Designing a nanobody against phosphoribosyl-ATP pyrophosphatase

The target was phosphoribosyl-ATP pyrophosphatase, an enzyme of histidine biosynthesis.

Target sequence: MELYDEILARQLAPKEGSYTTYLFSKGLDKILKKVGEEATEVVIAAKNHDKQELIAETADLFYHTLVLLAEEGVSLTEIEAELESRQGKISQTKDRATITDL

Starting nanobody: QVQLVESGGGLVQAGGSLRLSCAASGSDISRRVSGWYRQAPGKQRELVAAINFLGVINYADSVKGRFTLSRDNAKNTVYLQMNSLKPEDTAVYYCNVRYGYDYWGQGTQVTVSS

A model of the two together, with the target as the first chain:
Amino acid sequence: MELYDEILARQLAPKEGSYTTYLFSKGLDKILKKVGEEATEVVIAAKNHDKQELIAETADLFYHTLVLLAEEGVSLTEIEAELESRQGKISQTKDRATITDL
Amino acid sequence: QVQLVESGGGLVQAGGSLRLSCAASGSDISRRVSGWYRQAPGKQRELVAAINFLGVINYADSVKGRFTLSRDNAKNTVYLQMNSLKPEDTAVYYCNVRYGYDYWGQGTQVTVSS
Repeated sequence: MELYDEILARQLAPKEGSYTTYLFSKGLDKILKKVGEEATEVVIAAKNHDKQELIAETADLFYHTLVLLAEEGVSLTEIEAELESRQGKISQTKDRATITDL
Repeated sequence: QVQLVESGGGLVQAGGSLRLSCAASGSDISRRVSGWYRQAPGKQRELVAAINFLGVINYADSVKGRFTLSRDNAKNTVYLQMNSLKPEDTAVYYCNVRYGYDYWGQGTQVTVSS
């Protein structure tokens, strides 16, 4: 069973004691906070060259991003279509000399 | 402010049908989980049916095959078609929309006589 389908099922049928149910009950701001926190932990793990922590924090980031997508009503099919529209264009990346700092 | 207005309840004989409607304002239900709960006297409120933004529907086991949840996104309205009604379906039915918080309608009485 795909993780996103499990998240959607929990959104439809809340379950006491479920962390996913807790996130949906807290709403968008809590979910966004978790996404930001996990993204920061991914950066730290990568800077530390800690493979196990990077795996764990990346999985946590993916999980919370999927909860965010469910909260805002965005399907994985829509994400996949966006990524597929960019297929082939990845090999045509912008000239790095023209990239501005973010 | 999210507001939910239910209609369609009433008295019906066993085996009969009713259609409940819930018109929502203040929230786009096409992007939310919405549906119906019910509460019989002396019992806890229980899920009847809910639909998500993909149109996937979850039904309580006790109503599967008899109740059909649907949604009209243009009217921002969710419907519950209740067929083959039983005395056990007698309850106050509440419309629910969830986005961070549970939003509830005022409730509509459904009474099924034997």

The site included helical target residues Leu8, Gln11, Leu12 and Glu71, along with loop residues Ala13, Pro14, Gly73, Val74 and Ser75. Numbering is sequential along each chain, with no antibody scheme. All structures and binding effects were computed, not measured, and may be mistaken.

Every change was made in the nanobody, mostly in its binding loops, CDR1 to CDR3. Each round was built on and compared with the best design so far, called the reference.

Round 1. The CDR2 changes p.Val56Lys and p.Asn58Tyr were predicted to be tolerated, with no clear gain, so the reference stayed. Both original residues had rested against target Leu12. Lys56 only grazed it, while the broad Tyr58 ring reached both Leu12 and Ala13. A loss at one position may have offset a gain at the other.

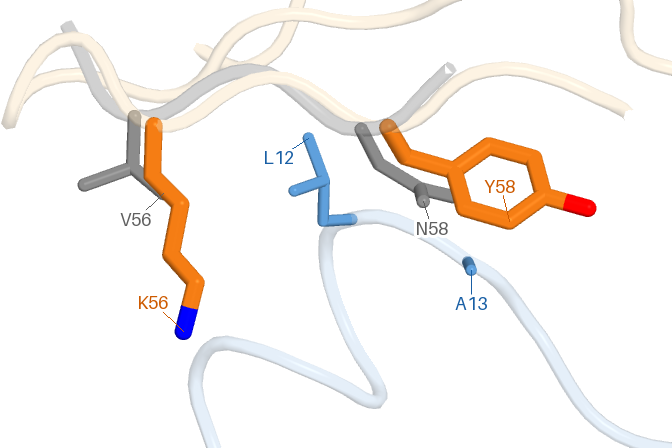
Changes p.Asn58Tyr and p.Val56Lys beside target Leu12 and Ala13, with old side chains gray, new ones orange and target residues blue. Each close-up shows one of several predicted models, with close polar atoms joined by dashes; the discussion ignores those that don't recur across predictions.

Round 2. With p.Val33Trp in CDR1 and p.Gly100Glu in CDR3, the nanobody was much less likely to bind, by the model, and was set aside. Val33 had packed against target Gln11, and Gly100 had skimmed Phe24 to Gly27 and Glu71. The variant could not be placed reliably. Tryptophan may have been too bulky, or glutamate repelled by Glu71.

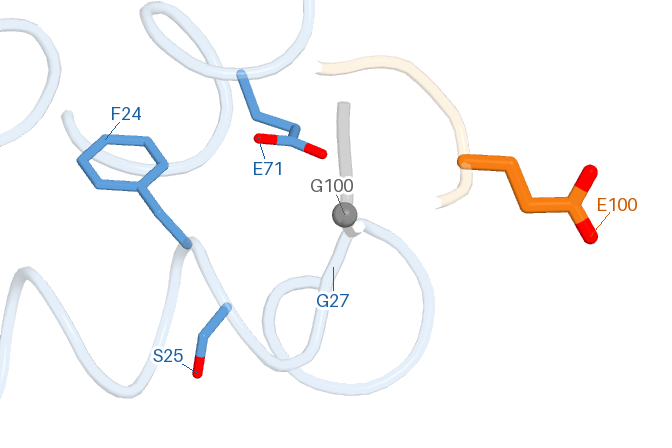
Change p.Gly100Glu overlaid on the earlier pose, near target Phe24, Ser25, Gly27 and Glu71.

Round 3. Combining p.Arg31Lys in CDR1 with p.Phe53Ile in CDR2 was predicted to be harmful, and neither was kept. Arg31 had hydrogen-bonded to the backbone of target Gly73, while Phe53 lay against Gly73, Val74 and Ser75. No dependable pose emerged. Lysine preserves charge but lacks arginine's reach, and branched isoleucine may have fitted that loop poorly.

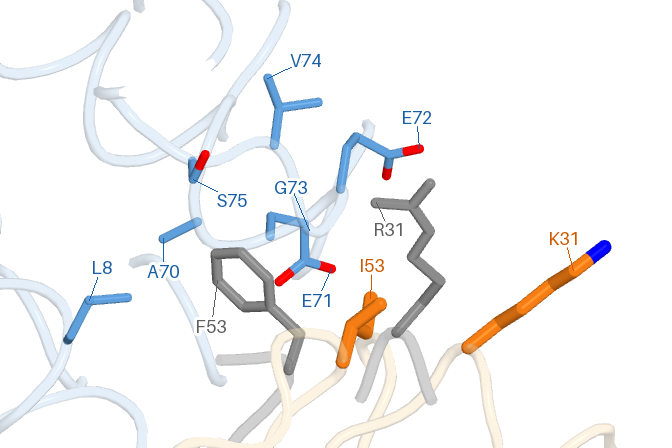
Changes p.Phe53Ile and p.Arg31Lys with target Leu8 and Ala70 to Ser75.

Round 4. The variant carrying p.Phe53Tyr and p.Gly100Asn was expected to be a weaker binder and was dropped. Tyrosine added a hydroxyl to the ring that had met target Gly73 to Ser75, and asparagine added a side chain near Glu71. Either could have caused crowding, but the pose was too uncertain to tell.

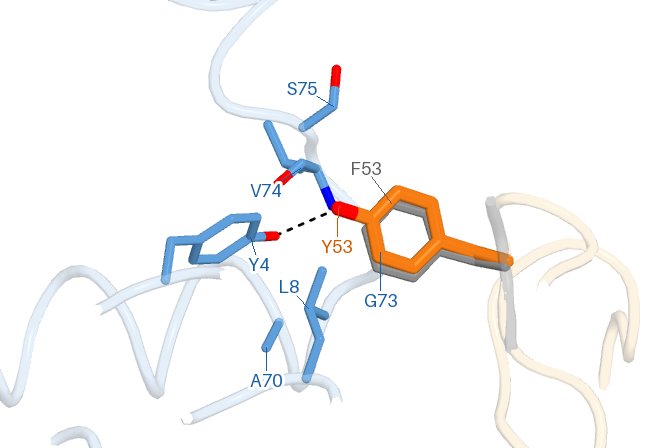
Change p.Phe53Tyr among target Tyr4, Leu8, Ala70 and Gly73 to Ser75.

Round 5. Together, p.Ala50Pro and p.Asn52Gly in CDR2 were predicted to be severely damaging, leaving the reference in place. Ala50 had brushed target Leu12 and Asn52 had packed against it, but the variant found no convincing position. Glycine removed that packing side chain, and proline may have distorted the strand entering the loop.

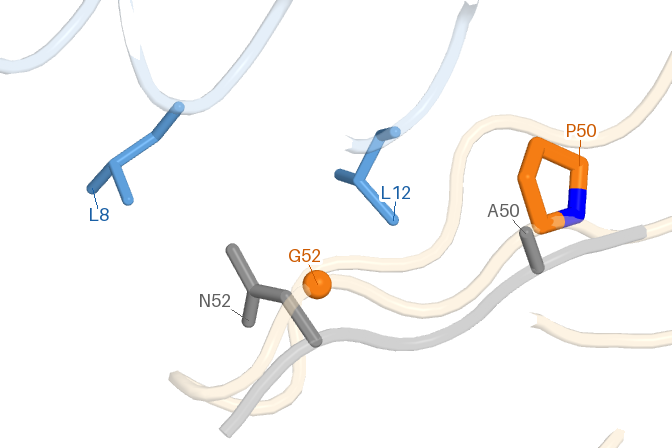
Changes p.Asn52Gly and p.Ala50Pro overlaid on the earlier pose, beside target Leu8 and Leu12.

Round 6. Pairing p.Arg31Lys with p.Val56Pro made binding far less likely, by the model, and both were discarded. The bond from Arg31 to target Gly73 and the contact of Val56 with Leu12 gave way to an unresolved arrangement. Proline may have bent CDR2, although lysine, now present in another losing pair, was also suspect.

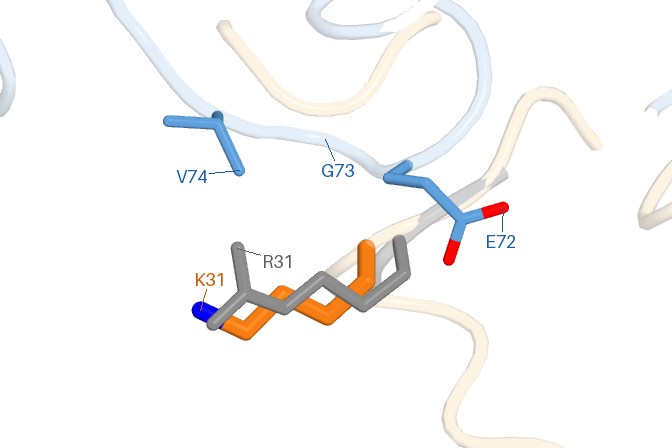
Change p.Arg31Lys near target Glu72, Gly73 and Val74.

Round 7. Changes p.Ala50Ile and p.Phe53Arg were predicted to be very harmful and went no further. Isoleucine added bulk where Ala50 had just reached target Leu12, and arginine replaced the ring against Gly73 to Ser75 with a long, charged chain. Poor fit was plausible at either position, though no trustworthy pose showed it.

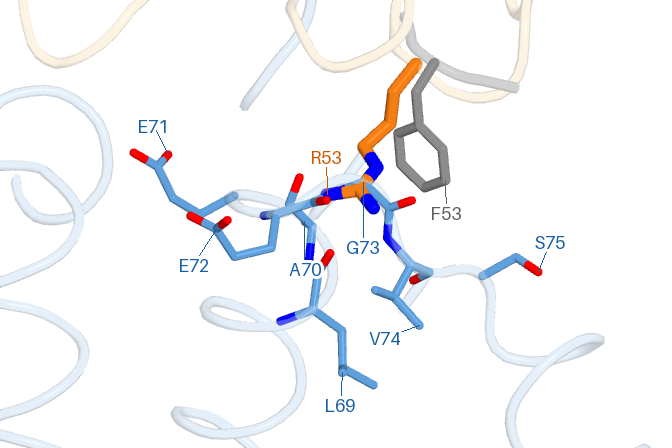
Change p.Phe53Arg overlaid on the earlier pose, beside target Leu69 to Ser75.

Round 8. A much weaker binder was expected from p.Asn52Phe with p.Asn58Gly, so the reference held. Both asparagines had touched target Leu12, and without them the placement became unreliable. Phenylalanine normally suits leucine but may have lacked room here, while glycine offered no side chain to pack.

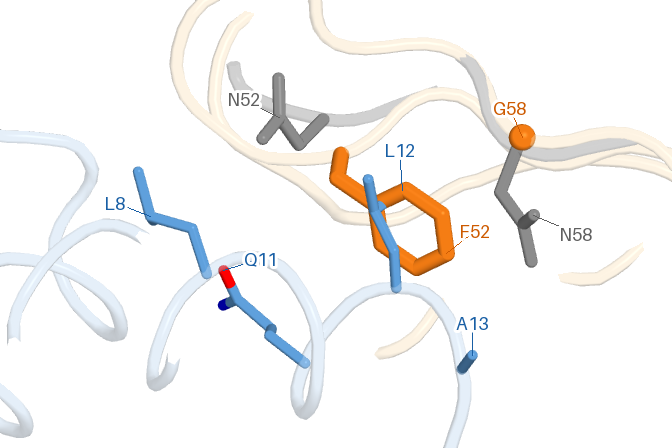
Changes p.Asn52Phe and p.Asn58Gly overlaid on the earlier pose, with target Leu8 and Gln11 to Ala13.

Round 9. The pair p.Leu54Lys in CDR2 and p.Arg98Leu in CDR3 was predicted to be highly damaging and was rejected. Leu54 had lightly touched target Leu8 and Ser75, and Arg98 had hydrogen-bonded to the Gln11 backbone. The model could not settle on a pose. A leucine side chain cannot donate that bond, and lysine probably suited the greasy Leu8 poorly.

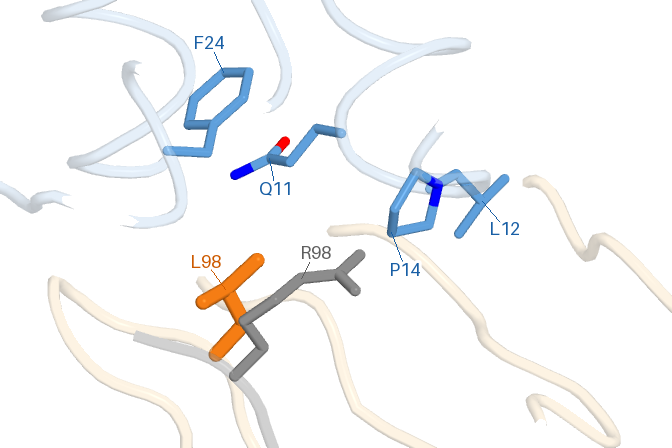
Change p.Arg98Leu near target Gln11, Leu12, Pro14 and Phe24.

Round 10. With p.Asn52Asp and p.Gly100Thr, the design was far less likely to bind, by the model, and was not retained. Its position on the target was unclear. Aspartate brought charge to a residue that had packed against target Leu12, and threonine may have crowded the spot near Ser25 and Glu71 that glycine had only skimmed.

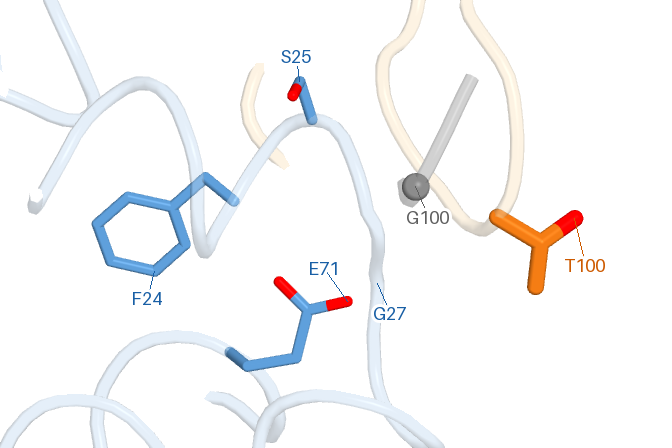
Change p.Gly100Thr overlaid on the earlier pose, near target Phe24, Ser25, Gly27 and Glu71.

Round 11. Changes p.Asn58Tyr and p.Asp102Asn were predicted to be advantageous, and this variant became the reference. Tyr58 again extended the contact from target Leu12 to Ala13. Framework Leu47 now also met Ala13, and Arg98 gained a hydrogen bond to the Leu12 backbone. CDR3 position 102 made no lasting contact before or after. Broader packing was a plausible explanation, but removing the negative charge could also have contributed.

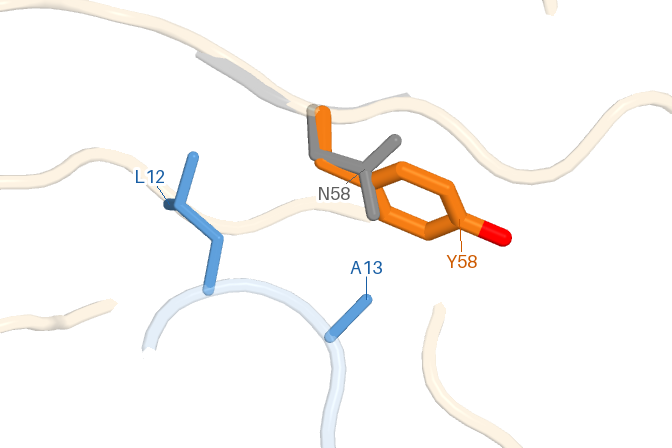
Change p.Asn58Tyr beside target Leu12 and Ala13.

Round 12. Adding p.Phe53Gln and p.Tyr101Arg gave what was expected to be a stronger binder, and both were carried into a new reference. Phe53 had packed against target Leu8 and Gly73 to Ser75, whereas Gln53 hydrogen-bonded to Gln11 and the Glu71 backbone. The nanobody shifted: Asn52 also bonded to Gln11, and Leu54 settled against Leu8 and Gly73. Arg31 and Tyr99 lost hydrogen bonds to target Glu72, and Val33 left Leu12. Glutamine's amide seemingly bridged the two parts of the site while leucine took over the packing. CDR3 position 101 had no persistent contact in either form, but an indirect role remained possible.

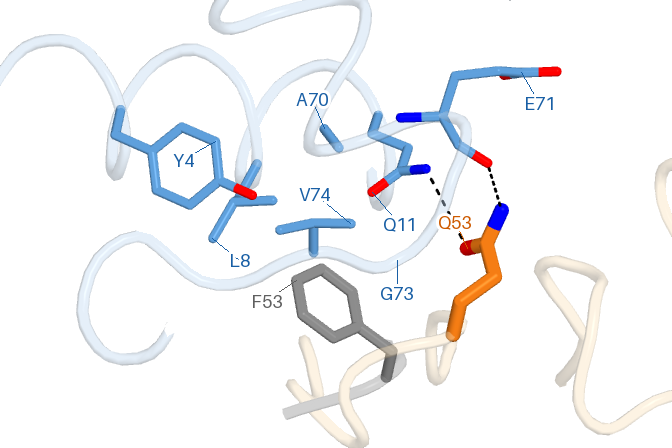
Change p.Phe53Gln among target Tyr4, Leu8, Gln11, Ala70, Glu71, Gly73 and Val74.

Round 13. Reverting with p.Gln53Phe while adding p.Arg98His was predicted to be harmful, so the reference stood. Phe53 regained its earlier packing in place of glutamine's hydrogen bonds. Arg98 had bonded to the backbone of target Gln11 and Leu12 and leaned on Pro14, but His98 bonded to and packed against Glu71. As the pose moved, the Gly100 backbone gained bonds to target Leu28 and Glu71, while Asn52 lost its Gln11 bond and Leu54 left Leu8 and Gly73. The new contacts apparently did not repay the losses.

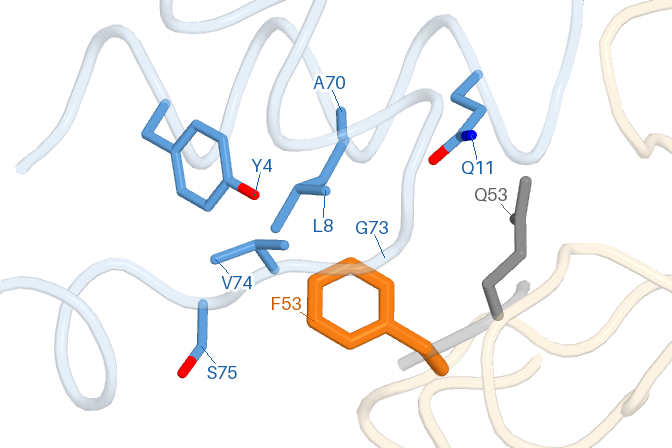
Change p.Gln53Phe among target Tyr4, Leu8, Gln11, Ala70 and Gly73 to Ser75.

Round 14. The combination of p.Val33Gln and p.Val56Met was predicted to be strongly damaging and was abandoned. The valines had packed against target Gln11 and Leu12, respectively, and their replacements yielded no credible pose. Longer, more flexible side chains may have fitted these close contacts badly.

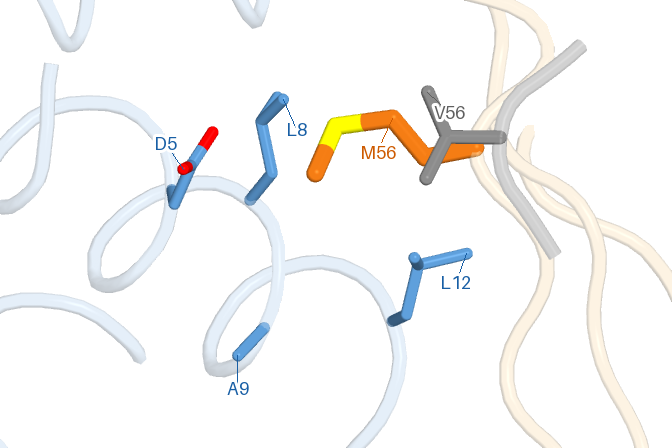
Change p.Val56Met overlaid on the earlier pose, near target Asp5, Leu8, Ala9 and Leu12.

Round 15. After p.Val56Gly and p.Tyr58Asp, the nanobody was less likely to bind, by the model, and the reference was kept. Gly56 made only glancing contact with target Leu12, where valine had packed. Asp58 still met Leu12 but lost tyrosine's reach to Ala13. Less coverage of this nonpolar patch, with a charge beside it, probably explained the decline.

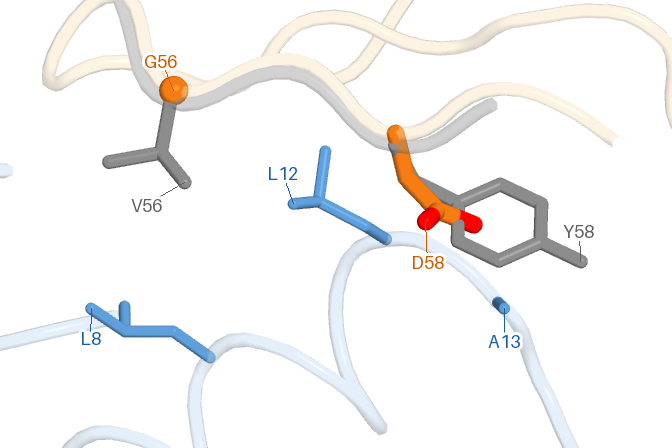
Changes p.Tyr58Asp and p.Val56Gly with target Leu8, Leu12 and Ala13.

Round 16. Changes p.Val33Ala and p.Arg98Pro were expected to give a far weaker binder and were not adopted. No reliable pose remained. Alanine shortened the side chain that had met target Gln11. Proline could not reproduce arginine's bonds to the Gln11 and Leu12 backbone, and may also have reshaped CDR3.

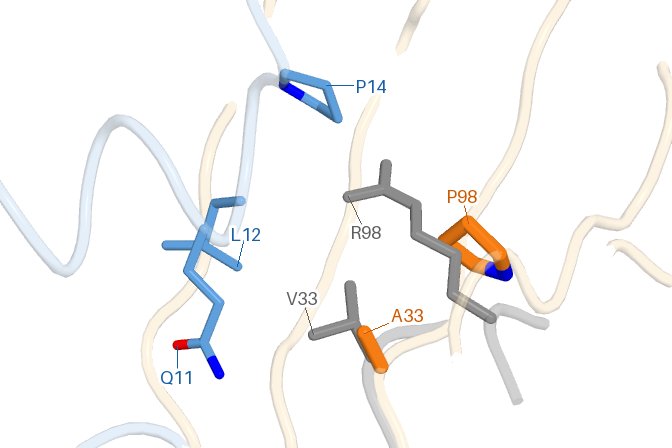
Changes p.Arg98Pro and p.Val33Ala overlaid on the earlier pose, near target Gln11, Leu12 and Pro14.

The best design came from round 12 and carried p.Phe53Gln, p.Asn58Tyr, p.Tyr101Arg and p.Asp102Asn. It was predicted to be a much stronger binder than the starting nanobody, with moderate confidence in its interface.

Final nanobody: QVQLVESGGGLVQAGGSLRLSCAASGSDISRRVSGWYRQAPGKQRELVAAINQLGVIYYADSVKGRFTLSRDNAKNTVYLQMNSLKPEDTAVYYCNVRYGRNYWGQGTQVTVSS

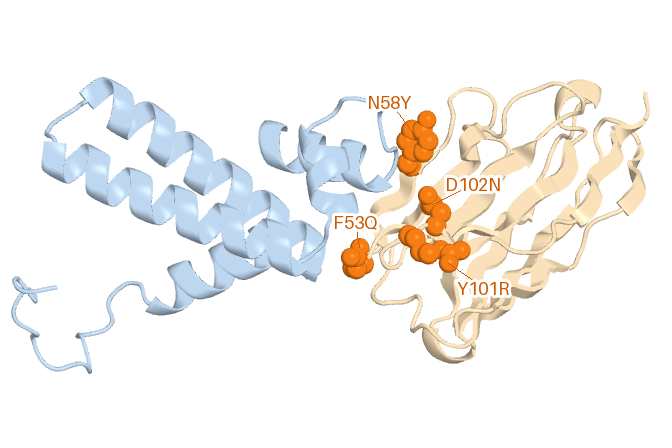
The final complex, with the target pale blue, the nanobody pale orange and side chains that differ from the start as orange spheres.

Because changes always came in pairs, preferences at single positions were inferences. The predictions favored covering the target's nonpolar patch with compact Val56 on Leu12, aromatic Tyr58 across Leu12 and Ala13, and Leu47 on Ala13. Hydrophobic Leu54 covered target Leu8 and Gly73 to Ser75, and small Val33 fitted against Gln11.

For the polar contacts, the predictions favored neutral amides at nanobody positions 52 and 53, both bonding to target Gln11, with Gln53 also reaching the Glu71 backbone. At 98 they favored arginine, long enough to bond to the Gln11 and Leu12 backbone while lying against Pro14. They argued against prolines at 50, 56 or 98, added charges at 52, 54 or 58, resizing Val33, stripping side chains from the Leu12 patch, and giving Gly100 a side chain.